Nanobody design against a Mycobacteroides NlpC/P60 domain-containing protein

Target sequence: MAAVGSVGGGGGGGGPLSGDLQSRLDQFVSQTAGKVEYAWGGGHDPNRPGMSQGVHDYGVADSFGDYKKQGVDCSGFTRWAYSAVTGNDVLGASTSQSQYSSGSSVSAPRSMDLAFPPSAFSGNGGPHHVQLYVGNGMIAEAPESGQTVRVRPVTPGTVFRRFLSEAA

Starting nanobody (VHH): EVQLVESGGGVVQPGGSLRLSCVASRIDISEFTMAWYRQTPGNQRDWLATIMTSGSTKYADSVKGRFTVSRDNAKNTVYLQMNSLRPEDTALYYCRDYRGYYWGQGTLVTVSS

The two are predicted to dock like this:
Amino acid sequence: MAAVGSVGGGGGGGGPLSGDLQSRLDQFVSQTAGKVEYAWGGGHDPNRPGMSQGVHDYGVADSFGDYKKQGVDCSGFTRWAYSAVTGNDVLGASTSQSQYSSGSSVSAPRSMDLAFPPSAFSGNGGPHHVQLYVGNGMIAEAPESGQTVRVRPVTPGTVFRRFLSEAA
Amino acid sequence: EVQLVESGGGVVQPGGSLRLSCVASRIDISEFTMAWYRQTPGNQRDWLATIMTSGSTKYADSVKGRFTVSRDNAKNTVYLQMNSLRPEDTALYYCRDYRGYYWGQGTLVTVSS
Repeated sequence: MAAVGSVGGGGGGGGPLSGDLQSRLDQFVSQTAGKVEYAWGGGHDPNRPGMSQGVHDYGVADSFGDYKKQGVDCSGFTRWAYSAVTGNDVLGASTSQSQYSSGSSVSAPRSMDLAFPPSAFSGNGGPHHVQLYVGNGMIAEAPESGQTVRVRPVTPGTVFRRFLSEAA
Repeated sequence: EVQLVESGGGVVQPGGSLRLSCVASRIDISEFTMAWYRQTPGNQRDWLATIMTSGSTKYADSVKGRFTVSRDNAKNTVYLQMNSLRPEDTALYYCRDYRGYYWGQGTLVTVSS
């Protein structure tokens, strides 16, 4: 997505995200929610964030035609959001497991923190899902095949990881 | 820690029926898109059926009309009702969240005359 040129200054220290960055996040969410499709494997081009063609899973995602779509999966969406809001590809072509292990643990969420609901932890390999905290107790996510990006309340028990310096 | 336990497999004659169960612990399966797969020796696992969180279902062509996936949230269980069974349905059957990384032990179905 070509929102890179709209990124301004960084966020404040230990407080909330700066008003400028929050405004960019709100715009990114408005432009994607209900509009951008989930696509298995989407958003992981090594050289650029944003929508990409999905890949085959030879099963569930194929039955939804994900490999024919332009879209994002859960971690491709969070990567795209970081690029669009900050102007930098902070997360890179990373998985939800990598995003979980790489960020700083926080107890109270702030906009742009990555969110990992309890339901994402259904195995030994780390979380298979990730969401983006967008403020006011809400997350944005690319949830699963057959759906578009959506906004939902934070699920109780969700843990958070922070990537933006508190310049934070 | 999260465990998925498949059961209900057995030996059945062609044309027979079986109901497989997939019981989960430590997660609420109603919050996942769950899928059934099967595997024969020397082959990769084949997707058979999906039940989404909405309750909508999808099926592979090879089982459409014969197999039905369903869910009982009170028992934290997903079912696969298999009717009109054929020898080529002989396989080890698995269930899981399609986005997950782990497989259960599976349950063996043998269809033989």

The site on the target, an NlpC/P60 domain-containing protein from Mycobacteroides, combines helical residues, including Val60, Ser63, Phe64, Gln97 and Ser119, with loops carrying Trp40, Ser122 to His129 and Pro143 to Gln147. Numbering runs sequentially along each chain, without an antibody scheme. All structures and changes in binding described here are computational predictions, and none is confirmed by measurement. Each variant is compared with the parent, the best design up to that point. Edits are always to the nanobody.

Variant 1. With phenylalanine 32 to isoleucine and threonine 33 to serine in CDR1, plus tyrosine 101 to phenylalanine in CDR3, the modelled interface improves greatly. Ile32 keeps the contact with target Ser119 and adds Ser122, while Ser33 preserves the hydrogen bond to target Glu144. Phe101 gives up a hydrogen bond to target Gln97 but still lies against Gln97 and His128, and now Gly125. The ring therefore seems more useful than its hydroxyl, although no single edit can be credited. This variant becomes the parent.

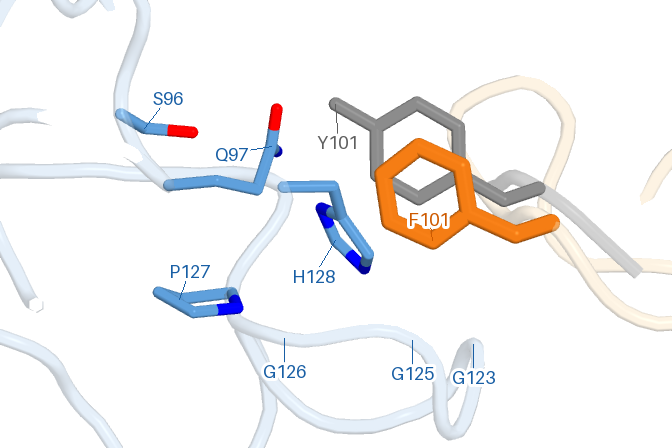
Tyrosine 101 to phenylalanine near target Gln97, Gly125 and His128, with the old side chain gray, the new one orange and target residues blue. Each close-up shows one of several predicted models, with close polar atoms joined by dashes; the text follows the consensus of the predictions, so the two can differ.

Variant 2. Three CDR3 edits, tyrosine 98 to alanine, phenylalanine 101 to leucine and tyrosine 102 to valine, make the modelled interface deteriorate. Ala98 cannot reach target Trp40 and Val60 as the tyrosine does. Leu101 leaves target Gln97, Gly125 and His128 and only grazes Gly123. Val102 sits more firmly against that glycine, apparently too little to offset the lost ring contacts. The parent stays.

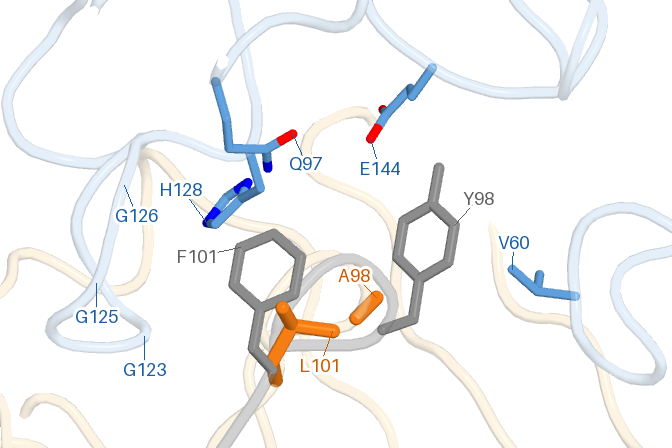
Phenylalanine 101 to leucine and tyrosine 98 to alanine, with target Val60, Gln97, Gly125 and His128.

Variant 3. The modelled interface deteriorates sharply with isoleucine 32 to tyrosine and tyrosine 98 to arginine. The variant has no reliable placement on the target, so its contacts cannot be read. A positive charge may suit target Trp40 and Val60 poorly, or a tyrosine may crowd the space by target Ser119. Neither edit is kept.

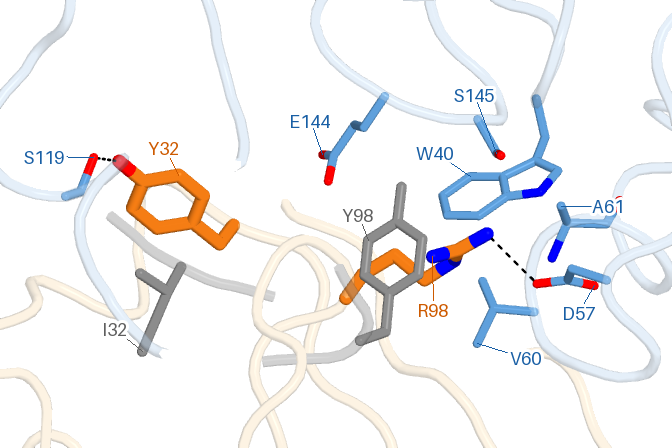
Tyrosine 98 to arginine and isoleucine 32 to tyrosine, with target Trp40, Val60 and Ser119.

Variant 4. Arginine 99 to tyrosine and phenylalanine 101 to tyrosine are made together, and the modelled interface deteriorates severely. The binding mode becomes uncertain. In the parent, CDR3's Arg99 lies against target Trp40 and His128 and hydrogen-bonds to the Pro143 backbone. The starting design accommodates Tyr101, so losing the arginine is the likelier cause.

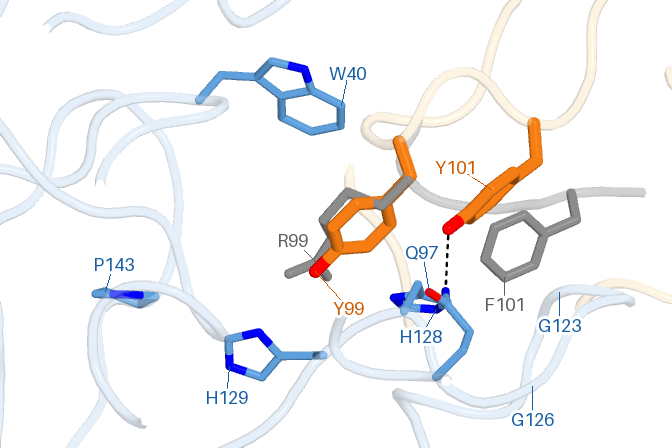
Arginine 99 and phenylalanine 101, each to tyrosine, with target Trp40, Gln97, His128 and Pro143.

Variant 5. Lysine 58 to asparagine in CDR2, arginine 99 to serine and phenylalanine 101 to glutamine bring a large deterioration in the modelled interface. No dependable arrangement emerges. The parent's Lys58 rests on target Val60, Ser63 and Phe64, and its Arg99 and Phe101 both meet target His128. The smaller polar replacements probably cover these surfaces less well, and are discarded.

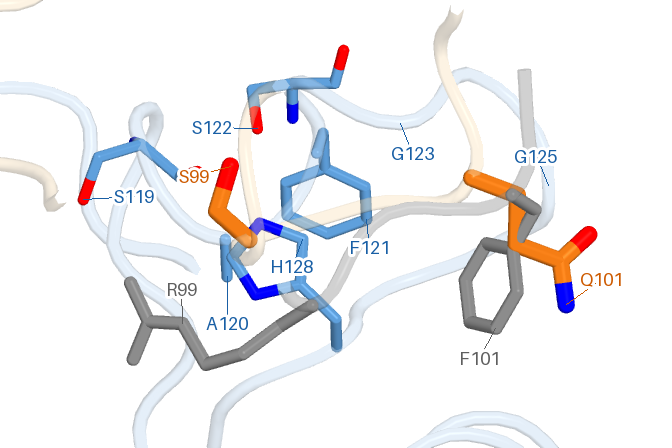
Phenylalanine 101 to glutamine and arginine 99 to serine, overlaid on the parent's pose near target Ser122, Gly125 and His128.

Variant 6. When isoleucine 27 to leucine in CDR1 accompanies serine 56 to phenylalanine in CDR2 and arginine 99 to leucine, the modelled interface deteriorates markedly. The nanobody's position is unresolved. In the parent, Ile27 touches target Ser119 and Ser56 just brushes target Phe64. Leucine offers neither the reach nor the hydrogen bonding of Arg99, which may matter, though the other edits could contribute.

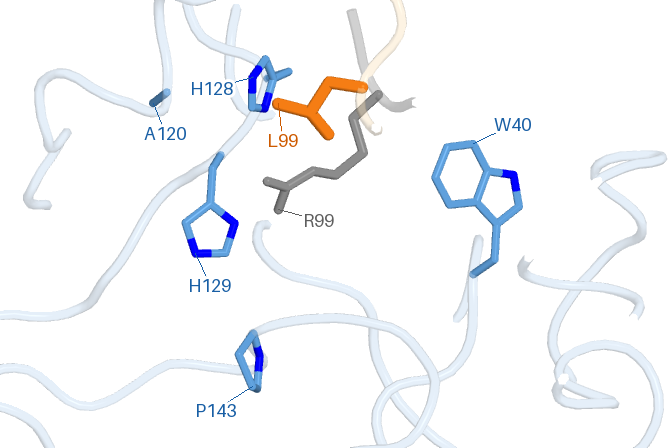
Arginine 99 to leucine, overlaid on the parent's pose beside target Trp40, His128 and Pro143.

Variant 7. A single CDR2 edit, methionine 52 to lysine, makes the modelled interface deteriorate greatly. Met52 spans target Val60, Phe64, Glu144 and Ser145. Lysine retains Phe64 and Glu144 and hydrogen-bonds to the Ser145 backbone, but loses Val60. The backbones of nanobody Thr53 and Ser54 also lose their hydrogen bonds to Glu144. Despite the nearby acid, this partly hydrophobic spot seems to prefer an uncharged chain, and Met52 stays.

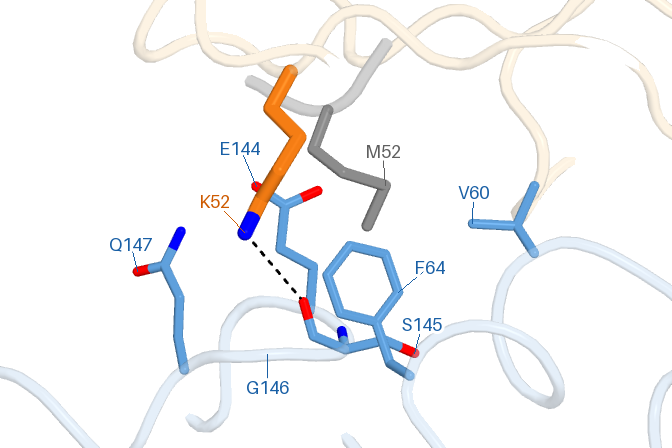
Methionine 52 to lysine among target Val60, Phe64, Glu144 and Ser145.

Variant 8. The modelled interface deteriorates heavily on combining methionine 52 to threonine with threonine 53 to lysine, both in CDR2. No trustworthy complex is predicted. Threonine is probably too short to bridge target Phe64 and Glu144 as Met52 does, and Lys53 removes a hydroxyl that hydrogen-bonds to Glu144. Both edits are dropped.

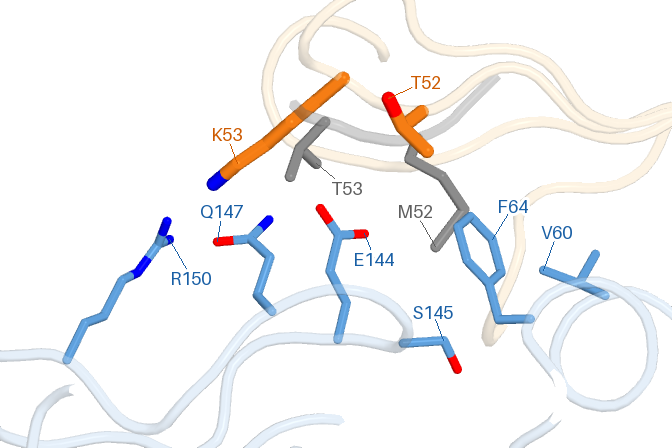
Methionine 52 to threonine and threonine 53 to lysine, with target Val60, Phe64 and Glu144.

Variant 9. Tyrosine 98 to tryptophan, paired with glycine 100 to asparagine in CDR3, leads to a steep deterioration of the modelled interface. The docking is too uncertain to yield contacts. Tryptophan may be too bulky beside target Trp40 and Val60. Alternatively, Gly100, which only skims target His128, may permit a loop shape that asparagine disfavors. The parent is unchanged.

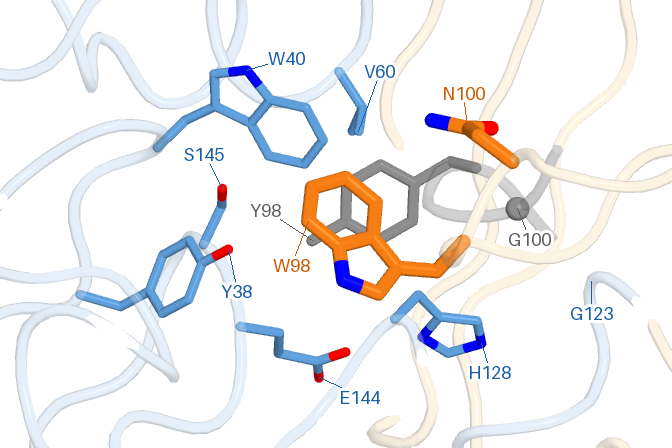
Tyrosine 98 to tryptophan and glycine 100 to asparagine, overlaid on the parent's pose near target Trp40, Val60 and His128.

Variant 10. With threonine 50 to phenylalanine in CDR2 and arginine 99 to glutamate, the modelled interface deteriorates drastically. The nanobody finds no settled position. Thr50 already touches target Val60, so a ring may not fit there. Glu99 reverses the charge and cannot donate arginine's hydrogen bond to the target Pro143 backbone. Either could be responsible, and neither is retained.

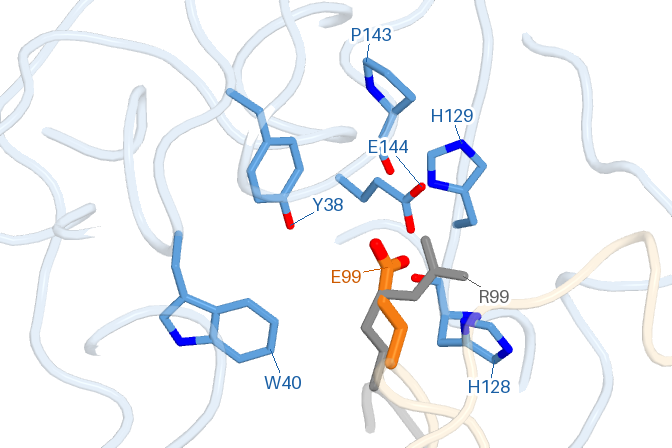
Arginine 99 to glutamate near target Trp40, His128, Pro143 and Glu144.

Variant 11. Isoleucine 32 to valine, serine 54 to proline in CDR2 and arginine 99 to glutamine together make the modelled interface deteriorate substantially. The predicted placement is unreliable. Valine shortens the side chain facing target Ser119 and Ser122, and proline lacks the backbone NH that could bond to target Glu144. Glutamine lacks arginine's flat, charged tip, which plausibly suits the rings of target Trp40 and His128. The parent stands.

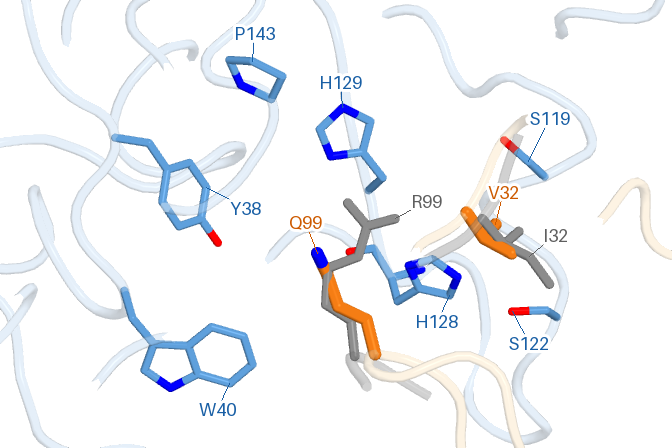
Arginine 99 to glutamine and isoleucine 32 to valine, with target Trp40, Ser119, Ser122 and His128.

Variant 12. The edits are isoleucine 32 to phenylalanine and tyrosine 98 to histidine, and the modelled interface deteriorates by a wide margin. No credible binding mode remains. Phe32 restores the starting residue beside target Ser119, while His98 offers a smaller ring to target Trp40 and Val60. Without new contacts, their effects cannot be separated. The variant is set aside.

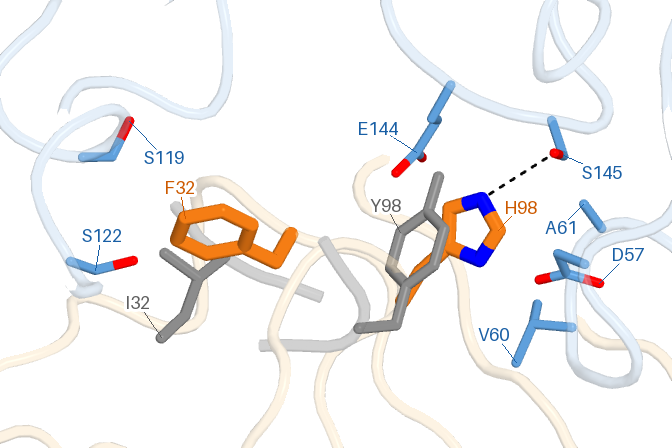
Tyrosine 98 to histidine and isoleucine 32 to phenylalanine, with target Val60, Ser119 and Ser122.

Variant 13. Serine 54 to tyrosine, together with tyrosine 98 to histidine, makes the modelled interface improve. Ser54 contributes only a backbone hydrogen bond to target Glu144, whereas Tyr54 lies along Glu144, Gly146 and Gln147 and hydrogen-bonds to the Ser145 backbone. His98 keeps target Val60 but loses Trp40. The wider coverage by Tyr54 probably drives the gain. His98 is tolerated here, which casts some suspicion on Phe32 in variant 12. Both edits enter the new parent.

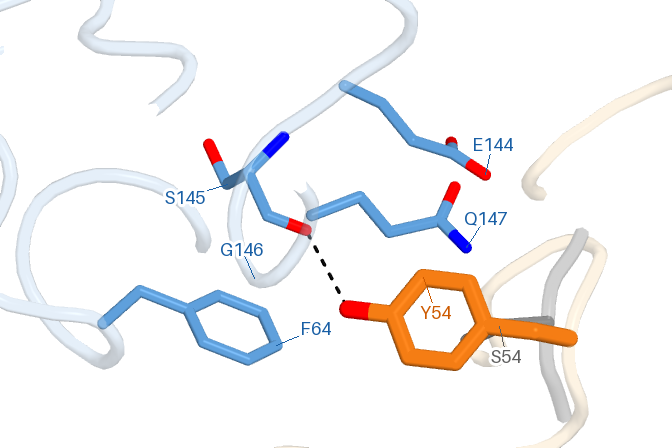
Serine 54 to tyrosine alongside target Glu144, Ser145, Gly146 and Gln147.

Variant 14. With methionine 52 to leucine alone, the modelled interface deteriorates strongly. Leucine still meets target Phe64 and Glu144 but no longer Ser145, and nanobody Ile27 and Asp97 lose contact with target Ser122. These modest shifts do not fully explain so large an effect. Taken with the lysine and threonine variants, they suggest that the position needs a long, unbranched, uncharged chain. Methionine is retained.

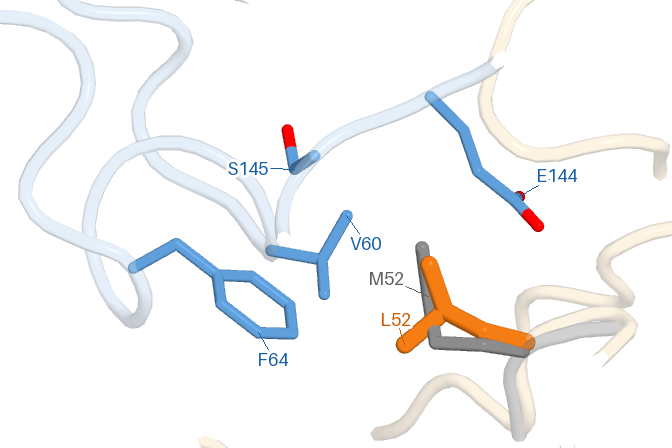
Methionine 52 to leucine, with target Val60, Phe64, Glu144 and Ser145.

Variant 15. The modelled interface improves with threonine 50 to valine. Both residues touch target Val60, but valine swaps a hydroxyl for a methyl at nearly the same size, probably a better match for that nonpolar neighbor. Nanobody Trp47, His98 and Phe101 gain contacts with target Ser63, Trp40 and Gly125, respectively. Arg99 loses its hydrogen bonds to target His129 and Pro143, so these appear dispensable. This becomes the parent.

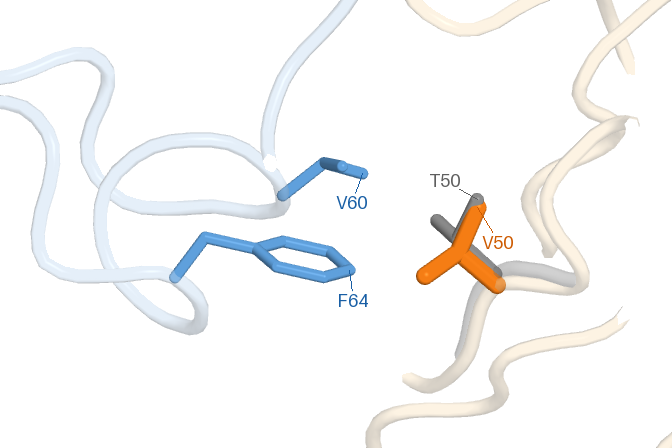
Threonine 50 to valine beside target Val60 and Phe64.

Variant 16. Serine 56 to aspartate and tyrosine 102 to isoleucine leave the modelled interface essentially unchanged. Asp56 gives up a faint contact with target Phe64, while Ile102 keeps target Asn124 and adds Gly123. Both positions seem peripheral, although opposing effects could cancel. The parent is kept.

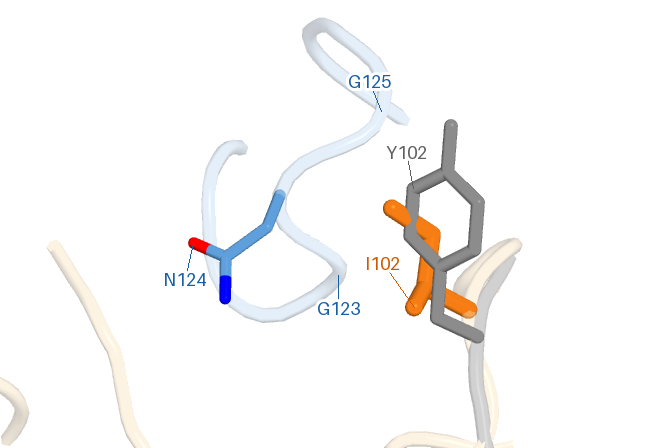
Tyrosine 102 to isoleucine next to target Gly123, Asn124 and Gly125.

The best design overall is variant 15, carrying Ile32, Ser33, Val50, Tyr54, His98 and Phe101. Its modelled interface is greatly improved over the start and is predicted with confidence.

Final nanobody: EVQLVESGGGVVQPGGSLRLSCVASRIDISEISMAWYRQTPGNQRDWLAVIMTYGSTKYADSVKGRFTVSRDNAKNTVYLQMNSLRPEDTALYYCRDHRGFYWGQGTLVTVSS

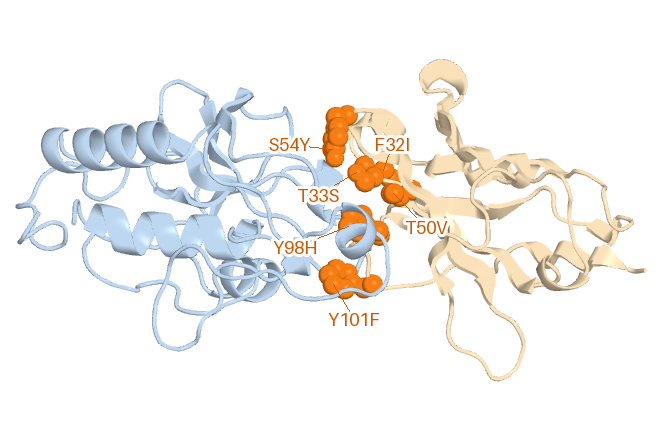
The final complex, with the target pale blue, the nanobody pale orange and side chains that differ from the start as orange spheres.

Around target Val60, Ser63 and Phe64, the predictions favor close nonpolar contact from the nanobody's framework Trp47, a compact Val50, a flexible Met52 and the chain of Lys58. Methionine outperforms both lysine and leucine at 52. Target Glu144 takes hydrogen bonds from the small hydroxyl residues at 33 and 53, and its loop accommodates a tyrosine at 54.

In CDR3, the predictions favor a modest ring at 98 against target Trp40 and Val60, arginine at 99 against Trp40 and His128, and phenylalanine at 101 against Gln97, Gly125 and His128. Nanobody Asp97 adds hydrogen bonds to target Ser122 and His128, while positions 56 and 102 appear more permissive. The changes to avoid are replacing Met52 or Arg99 and, more tentatively, putting a ring at 32 or 50 or alanine, arginine or tryptophan at 98. Every Arg99 replacement fares far worse, but only Met52 is tested without accompanying edits.